An arginine at the end of a lysine-rich stretch of helix marks this site on a winged helix-turn-helix transcriptional regulator from Bacteroidales. The binder is an antibody Fv. All structures and effects described here come from a structure prediction model, and real binding may differ.

Target sequence: MSSEKNSKKTVSSSKKILELIRHKPAISAAEIAMEIDMSSRGVEKQIKKLREAGIIKRVGADRGGYWEITTKIYK

Starting Fv: VH: EVQLVQSGAEVKKPGSSVKVSCKASGGSFRDDLFSWVRQAPGQGLEWMGVIAPNYDATNYAQKFQGRVTITADESTSTAYMELSSLRSEDTAVYYCARATLYAAYLQYWGQGTLVTVSS VL: NFMLTQPHSVSESPGKTVTISCTRSSGSIGSNFVQWYQQRPGSAPTTVIYEDDERASGVPDRFSGSIDSSSNSASLTISGLKTEDEADYYCQSFDDSADQKVFGGGTKLTVL

Predicted starting complex, target first:
Amino acid sequence: MSSEKNSKKTVSSSKKILELIRHKPAISAAEIAMEIDMSSRGVEKQIKKLREAGIIKRVGADRGGYWEITTKIYK
Amino acid sequence: EVQLVQSGAEVKKPGSSVKVSCKASGGSFRDDLFSWVRQAPGQGLEWMGVIAPNYDATNYAQKFQGRVTITADESTSTAYMELSSLRSEDTAVYYCARATLYAAYLQYWGQGTLVTVSS
Amino acid sequence: NFMLTQPHSVSESPGKTVTISCTRSSGSIGSNFVQWYQQRPGSAPTTVIYEDDERASGVPDRFSGSIDSSSNSASLTISGLKTEDEADYYCQSFDDSADQKVFGGGTKLTVL
Repeated sequence: MSSEKNSKKTVSSSKKILELIRHKPAISAAEIAMEIDMSSRGVEKQIKKLREAGIIKRVGADRGGYWEITTKIYK
Repeated sequence: EVQLVQSGAEVKKPGSSVKVSCKASGGSFRDDLFSWVRQAPGQGLEWMGVIAPNYDATNYAQKFQGRVTITADESTSTAYMELSSLRSEDTAVYYCARATLYAAYLQYWGQGTLVTVSS
Repeated sequence: NFMLTQPHSVSESPGKTVTISCTRSSGSIGSNFVQWYQQRPGSAPTTVIYEDDERASGVPDRFSGSIDSSSNSASLTISGLKTEDEADYYCQSFDDSADQKVFGGGTKLTVL
């Protein structure tokens, strides 16, 4: 029950996170949290999952770097 | 009911390639992640890579970069792992594993495919 | 790049409690989530713990995960040991610098 409910929320948040990254690749987790109804820690969890799946890739350092979206579905 | 059924065991010569299939049933193939993990005889687990079919996205372990190719065929609900330039140390059981893109963990595992590389 | 070091084997009697450690060699264990997998002889692995301390579906609550920052390690604790718990156990984390998952070497649990 709680696992299924969390998966639904996670899907919605991940799509919003990807859209924000598409518009601003250098966006921070704190900035994303301000834009969506989610804590900074929750945003960081979603970013890690997207990274692990190969959907986004970190380019450059932890500070001053940016996210690259590797998927072709964002036209 | 979600199941992952892998292709049968293979015996290969050094320098050749192998392509292992992982047929998925149940769930939504397109929305899920398919990972490949191998295990040499008597040894531990080793992550090889992952594909997210809906995003046409892959991520490969550095050790296998250049030798591994992971693909997905949505029409047959089948994920594939191809390993080229085989060596004897590539002898292992190769597992596919499945989770939804946003799932917290690998929920389903295939039965494993033994690939033996010998002269 | 880092390694995850586990004891090669542990053993304990039925009904007792065992703890399997997973020590990260460089960087903080807290930088990424730790998963734990169980593999019974002749079978594929299954996930028992994810996100450090969350149990996978169907896993009994006698399985628990924890993180210890001071020793830079994760732990899998199994209380009320049963003979069916006899298996190999692997920890796994993610290496940000290499963009890949890393498994520990595995621990053989014997229930005697």

Binder residues are labelled HC (heavy chain) or LC (light chain), and residues without a chain label belong to the target. Numbering runs sequentially along each chain and follows no antibody scheme. Each candidate is built on the template, the best design so far, and compared with it.

## Candidate 1: LC N32E

LC N32E, in CDR-L1, is predicted to destabilize the complex. LC Asn32 hydrogen-bonds to the target's Lys48 and rests against it. Glutamate could in principle pair with that lysine, but the model finds no reliable binding mode. Repulsion from nearby Glu52 is one possible reason.

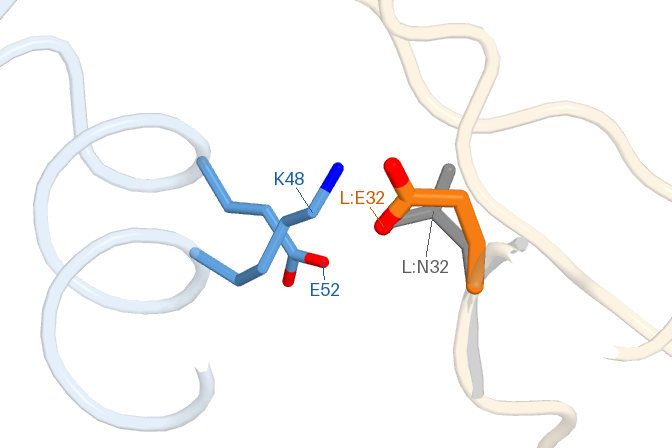
LC N32E is overlaid on the template pose, with the old side chain in gray, the new one in orange, and target Lys48 and Glu52 in blue. Throughout, dashed lines are the polar contacts of just the one model drawn; the discussion ignores those that don't recur across predictions.

## Candidate 2: LC E51Q

With LC E51Q, in CDR-L2, predicted binding is sharply reduced. LC Glu51 forms salt bridges to Lys45 and Lys49, one helical turn apart. Glutamine keeps the shape but removes the charge, and the pose becomes uncertain, which suggests that the charge helps locate the antibody.

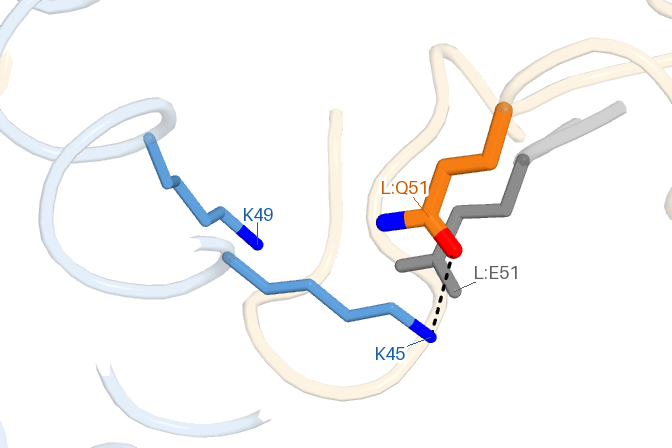
LC E51Q is shown beside target Lys45 and Lys49.

## Candidate 3: LC E51A

LC E51A is inferior to the template by the score. Alanine has neither the reach nor the charge to bridge Lys45 and Lys49, and no dependable pose emerges. The contacts do not explain why it costs less than glutamine.

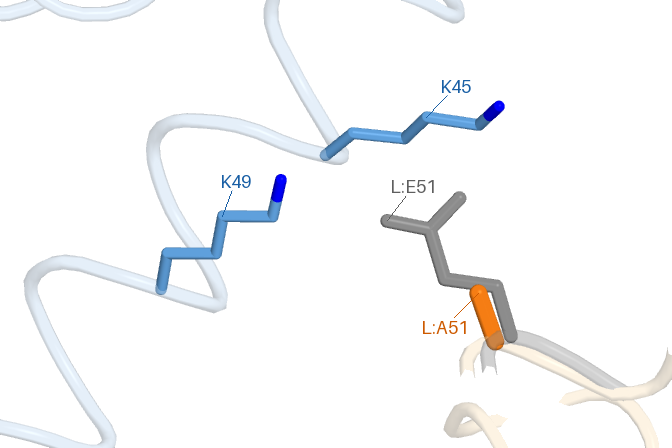
LC E51A is placed on the template pose near target Lys45 and Lys49.

## Candidate 4: LC N32Y

Predicted binding is reduced by LC N32Y. A bulky ring replaces the small amide that bonds to Lys48, and the model cannot place the antibody with confidence. Together with the glutamate result, this suggests that a compact, neutral polar group suits the position.

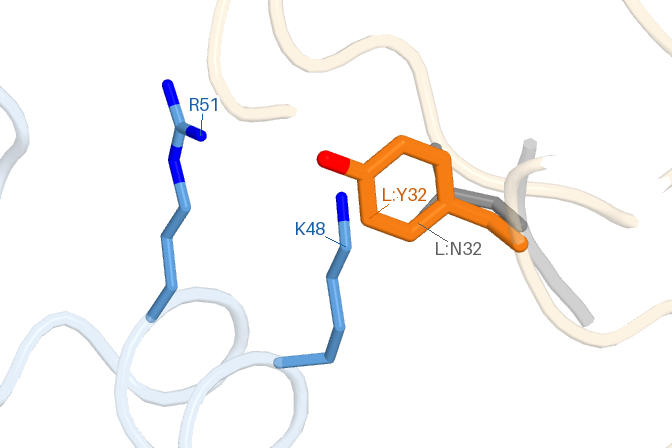
LC N32Y appears on the template pose with target Lys48 and Arg51.

## Candidate 5: HC Y55K

HC Y55K, in CDR-H2, is predicted to destabilize the complex strongly. HC Tyr55 lies against Ile55 and Thr71, and its backbone hydrogen-bonds to Thr71. The candidate has no well-defined pose, probably because a flexible, charged lysine cannot replace the ring's broad packing surface.

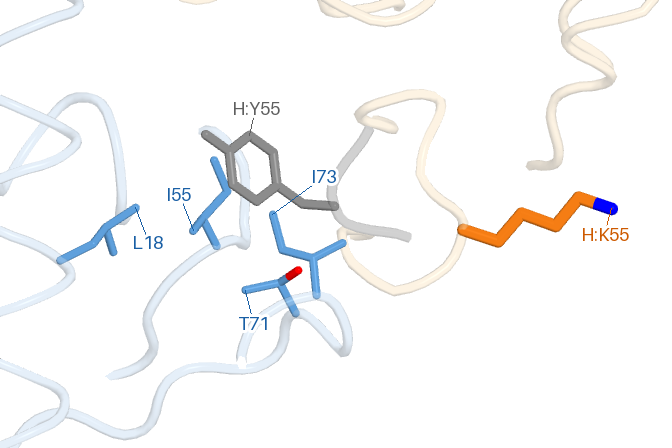
HC Y55K is overlaid on the template pose among target Leu18, Ile55, Thr71 and Ile73.

## Candidate 6: HC N59R

The CDR-H2 mutation HC N59R is far inferior by the score. HC Asn59 only grazes Arg51, Glu52 and Gly54, so there is little contact to lose. Arginine may crowd this spot or repel Arg51, although the pose is too uncertain to tell.

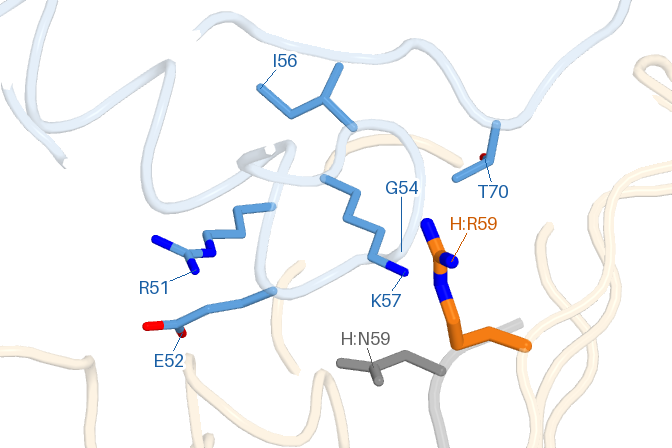
HC N59R is shown with target residues including Arg51, Glu52, Gly54 and Lys57.

## Candidate 7: LC F94E

LC F94E, in CDR-L3, greatly reduces predicted binding. LC Phe94 leans on Arg51 and Glu52, a reminder that charged residues also offer nonpolar surface for packing. Glutamate yields no reliable pose, plausibly because it removes the ring and brings a like charge toward Glu52.

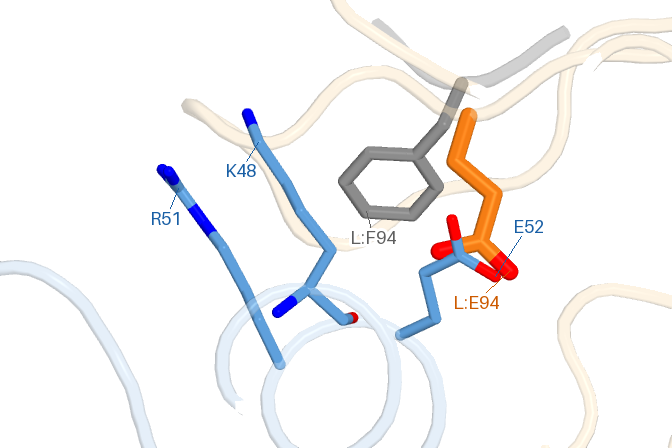
LC F94E is set on the template pose beside target Lys48, Arg51 and Glu52.

## Candidate 8: LC E51V

LC E51V is predicted to destabilize the complex severely. Short, branched and nonpolar, valine cannot keep the salt bridges to Lys45 and Lys49, and the binding mode is unresolved. All three replacements of LC Glu51 lose the negative charge, their likeliest shared weakness.

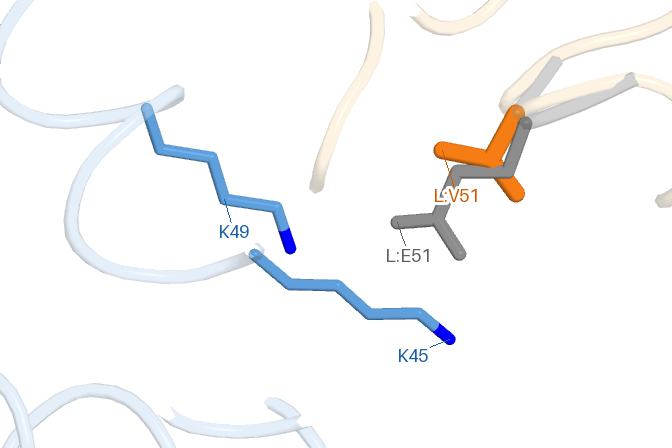
LC E51V is drawn on the template pose with target Lys45 and Lys49.

## Candidate 9: HC Y55R

Predicted binding is greatly reduced with HC Y55R. Arginine has a flat end group that can sometimes stand in for a ring, but here it gives no trustworthy pose. As with lysine, a cation seems a poor substitute for tyrosine against Ile55 and Thr71.

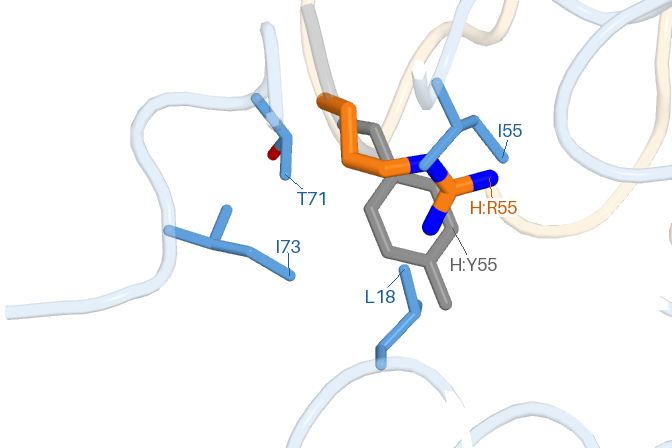
HC Y55R sits on the template pose near target Leu18, Ile55, Thr71 and Ile73.

## Candidate 10: LC F94H

LC F94H leaves predicted binding essentially unchanged. Histidine gives up the packing against Arg51 but still touches Glu52 and hydrogen-bonds to its backbone.

The antibody also shifts. HC Asp31 gains a salt bridge to Lys15, LC Asn32 bonds to Glu52, and LC Phe33 meets Lys48. In exchange, packing is lost between HC Val50 and Ala53, HC Leu101 and Ile55, and HC Tyr102 and Val11. Gains and losses appear to cancel, and the template keeps phenylalanine.

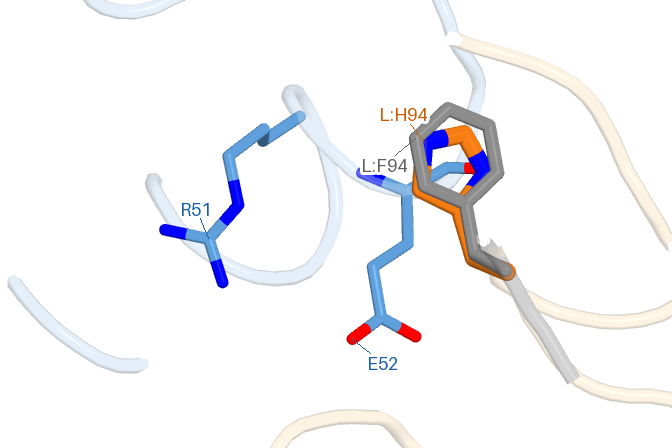
LC F94H is shown with target Arg51 and Glu52, the template overlaid on the new pose.

## Candidate 11: LC F94D

By the score, LC F94D is far inferior. Aspartate offers little of the surface that phenylalanine presents to Arg51 and Glu52, and the model settles on no clear pose. Like glutamate, it may also be repelled by Glu52.

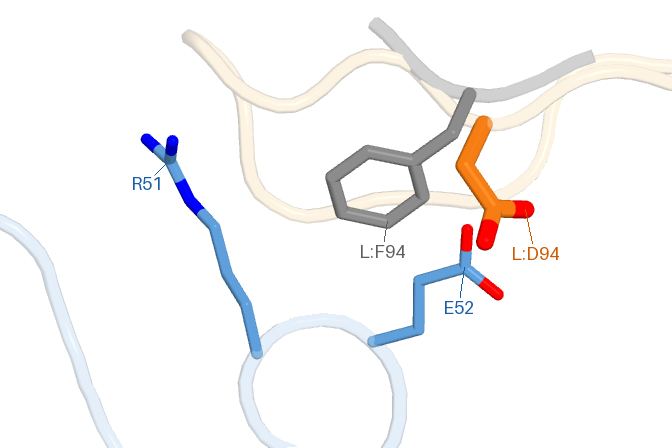
LC F94D is placed on the template pose next to target Arg51 and Glu52.

## Candidate 12: LC F94K

LC F94K is predicted to destabilize the complex greatly. Lysine might pair with Glu52, but it would also lie near Arg51, and the resulting pose is unreliable. Since both signs of charge fare badly, this mixed patch seems to prefer a neutral partner.

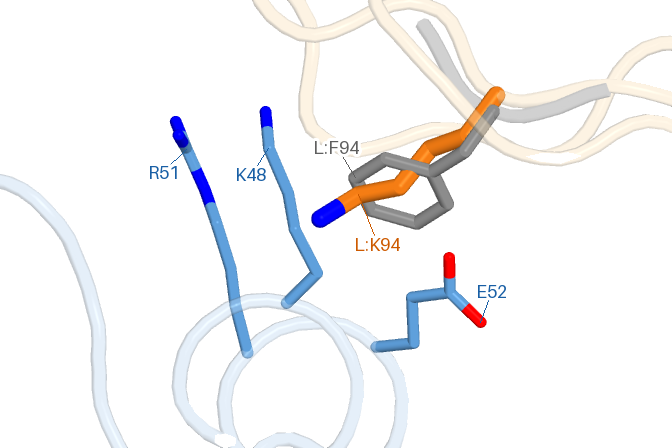
LC F94K appears on the template pose among target Lys48, Arg51 and Glu52.

## Candidate 13: LC F94I

With LC F94I, predicted binding is reduced. Isoleucine keeps a nonpolar group where the ring meets Arg51 and Glu52 and costs less than the charged residues, yet its pose is also doubtful. Only histidine matches phenylalanine, so a flat ring probably matters beyond hydrophobicity alone.

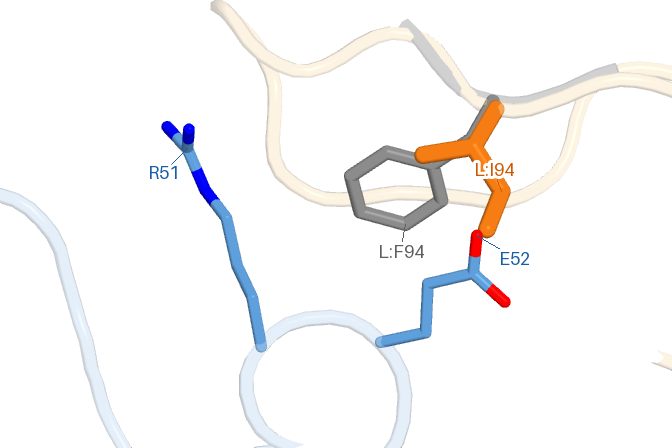
LC F94I is overlaid on the template pose by target Arg51 and Glu52.

## Candidate 14: HC N54K

HC N54K, in CDR-H2, is inferior by the score. HC Asn54 merely brushes Ile73, and the lysine variant has no dependable pose, so the contacts leave the result unexplained. Added positive charge near Lys15 may contribute.

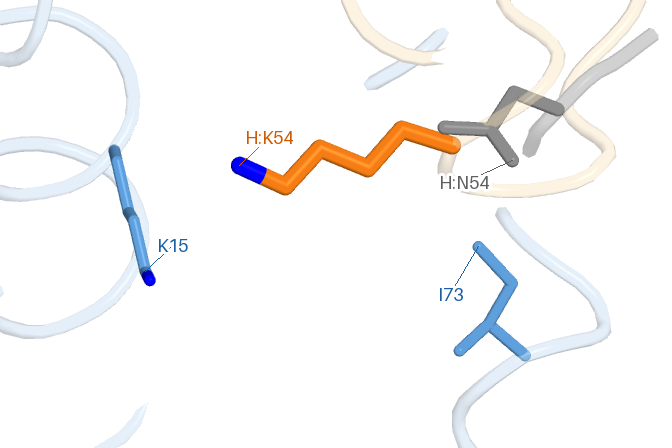
HC N54K is shown with target Lys15 and Ile73.

## Candidate 15: HC Y102F

HC Y102F, in CDR-H3, is predicted to stabilize the complex. Tyrosine rests on Thr10 and Val11, whereas phenylalanine keeps Thr10 and reaches Ser14, Gln46 and Lys49. Losing the hydroxyl apparently lets the ring settle against two target helices. This candidate becomes the template.

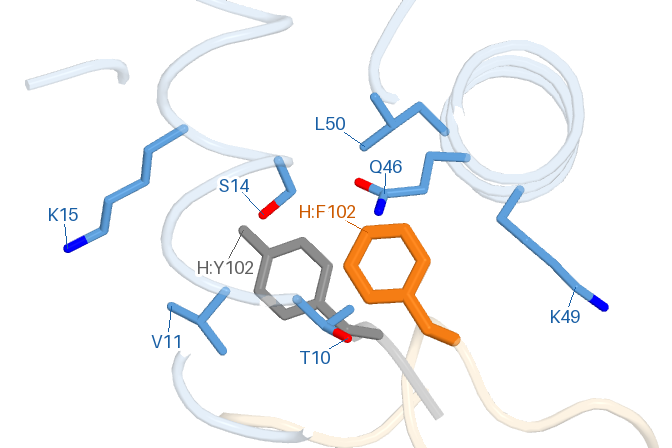
HC Y102F is drawn among target residues including Thr10, Val11, Ser14, Gln46 and Lys49.

## Candidate 16: HC A52L

Predicted binding is improved by HC A52L, in CDR-H2. Alanine scarcely reaches Ala53 and Ile55, while leucine packs against Ile55, probably filling spare room at this nonpolar patch.

Elsewhere, HC Tyr55 gains a hydrogen bond to Glu19 and contact with Arg22. HC Phe102 trades its packing against Lys49 for a hydrogen bond from its own backbone to that residue. The template now carries HC A52L/Y102F.

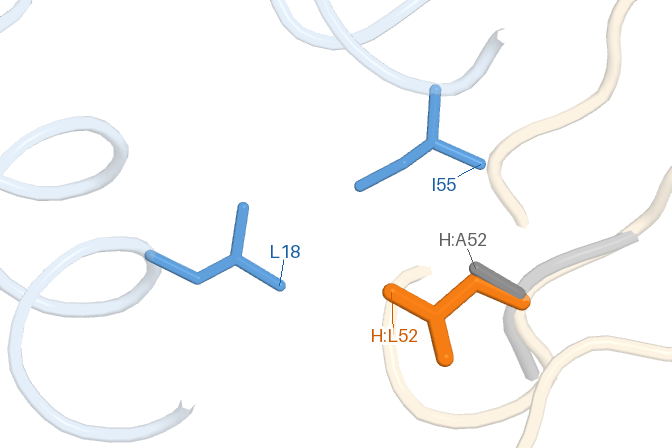
HC A52L is shown beside target Leu18 and Ile55, with the previous binder overlaid on the new pose.

## Candidate 17: LC D96E

With LC D96E, in CDR-L3, predicted binding is about unchanged. Both acids lie against Arg51 and form a salt bridge with it, and both sit near the like charge of Glu52. Glutamate loses the hydrogen bond from its backbone to Arg51, and LC Phe94 loses contact with Gly54. The retained salt bridge may be what matters most. LC Asp96 stays in the template.

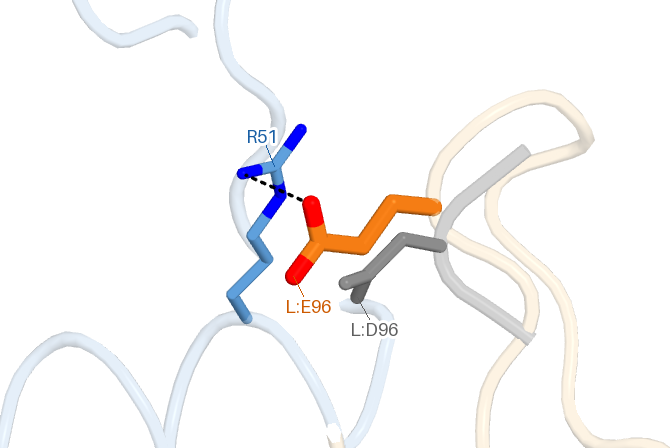
LC D96E is shown next to target Arg51.

## Candidate 18: HC F102D

HC F102D is superior by the score. In the current template, the ring touches Thr10 and Val11, and its backbone bonds to Lys49. Aspartate instead lies against Ser12 and hydrogen-bonds to the backbone of Ser13 and Ser14 and to the Ser14 side chain. Its own backbone bonds to Gln46 and Lys49.

These serines sit at the start of a helix, where free backbone NH groups favor a short acidic partner, so helix capping is a likely explanation. The HC Leu101 backbone also gains a bond to Ser14, while LC Asp99 loses contact with Lys57 and LC Lys101 loses its bond to the Glu52 backbone. The mutation is kept.

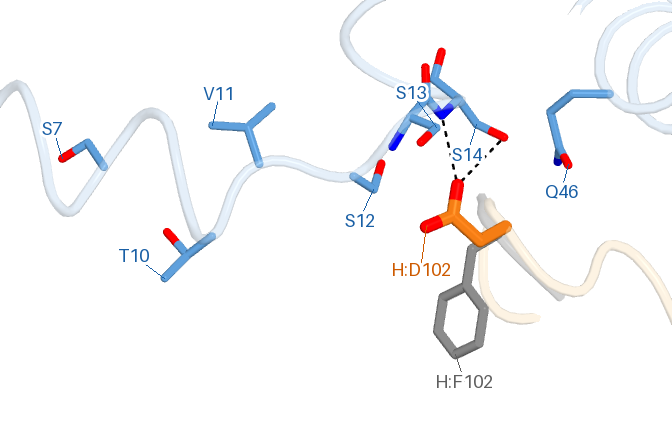
HC F102D is drawn with target residues including Thr10, Val11, Ser12, Ser13, Ser14 and Gln46.

## The resulting design

The best design carries HC A52L/Y102D with the light chain unaltered. It is far superior to the start by the score, and its interface is predicted with confidence.

Final Fv: VH: EVQLVQSGAEVKKPGSSVKVSCKASGGSFRDDLFSWVRQAPGQGLEWMGVILPNYDATNYAQKFQGRVTITADESTSTAYMELSSLRSEDTAVYYCARATLDAAYLQYWGQGTLVTVSS VL: NFMLTQPHSVSESPGKTVTISCTRSSGSIGSNFVQWYQQRPGSAPTTVIYEDDERASGVPDRFSGSIDSSSNSASLTISGLKTEDEADYYCQSFDDSADQKVFGGGTKLTVL

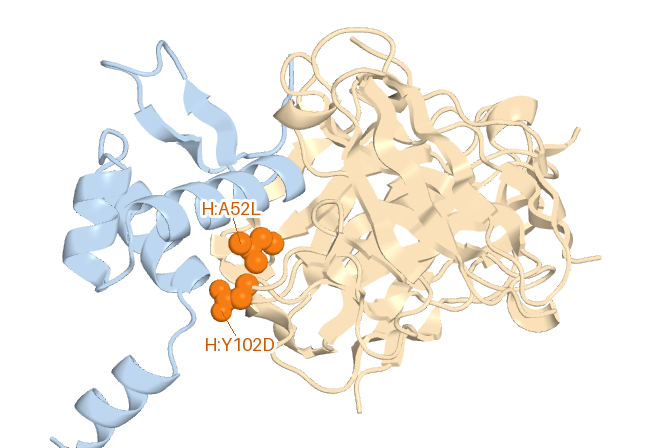
The whole complex shows the target in pale blue and the binder in pale orange, with the HC A52L/Y102D side chains as orange spheres.

## What the target wants

Along the charged helix, the predictions favor acids facing the basic residues: glutamate at LC 51 for Lys45 and Lys49, and aspartate or glutamate at LC 96 for Arg51. Near Glu52 they favor a small amide at LC 32 and a flat ring, phenylalanine or histidine, at LC 94.

Around Ile55 they favor nonpolar bulk, with HC Leu52 joining HC Leu33 and HC Val50. Tyrosine is preferred at HC 55, where in the final model it lies against Leu18, Arg22 and Ile69 and bonds to Glu19. At HC 102, an aspartate that bonds to Ser13 and Ser14 is favored over either aromatic residue.

The predictions argue against neutralizing LC Glu51, placing glutamate or tyrosine at LC 32, and putting a charged or branched aliphatic residue at LC 94. They also disfavor new positive charge at HC 54, HC 55 and HC 59: every lysine or arginine introduced against this basic surface reduces predicted binding.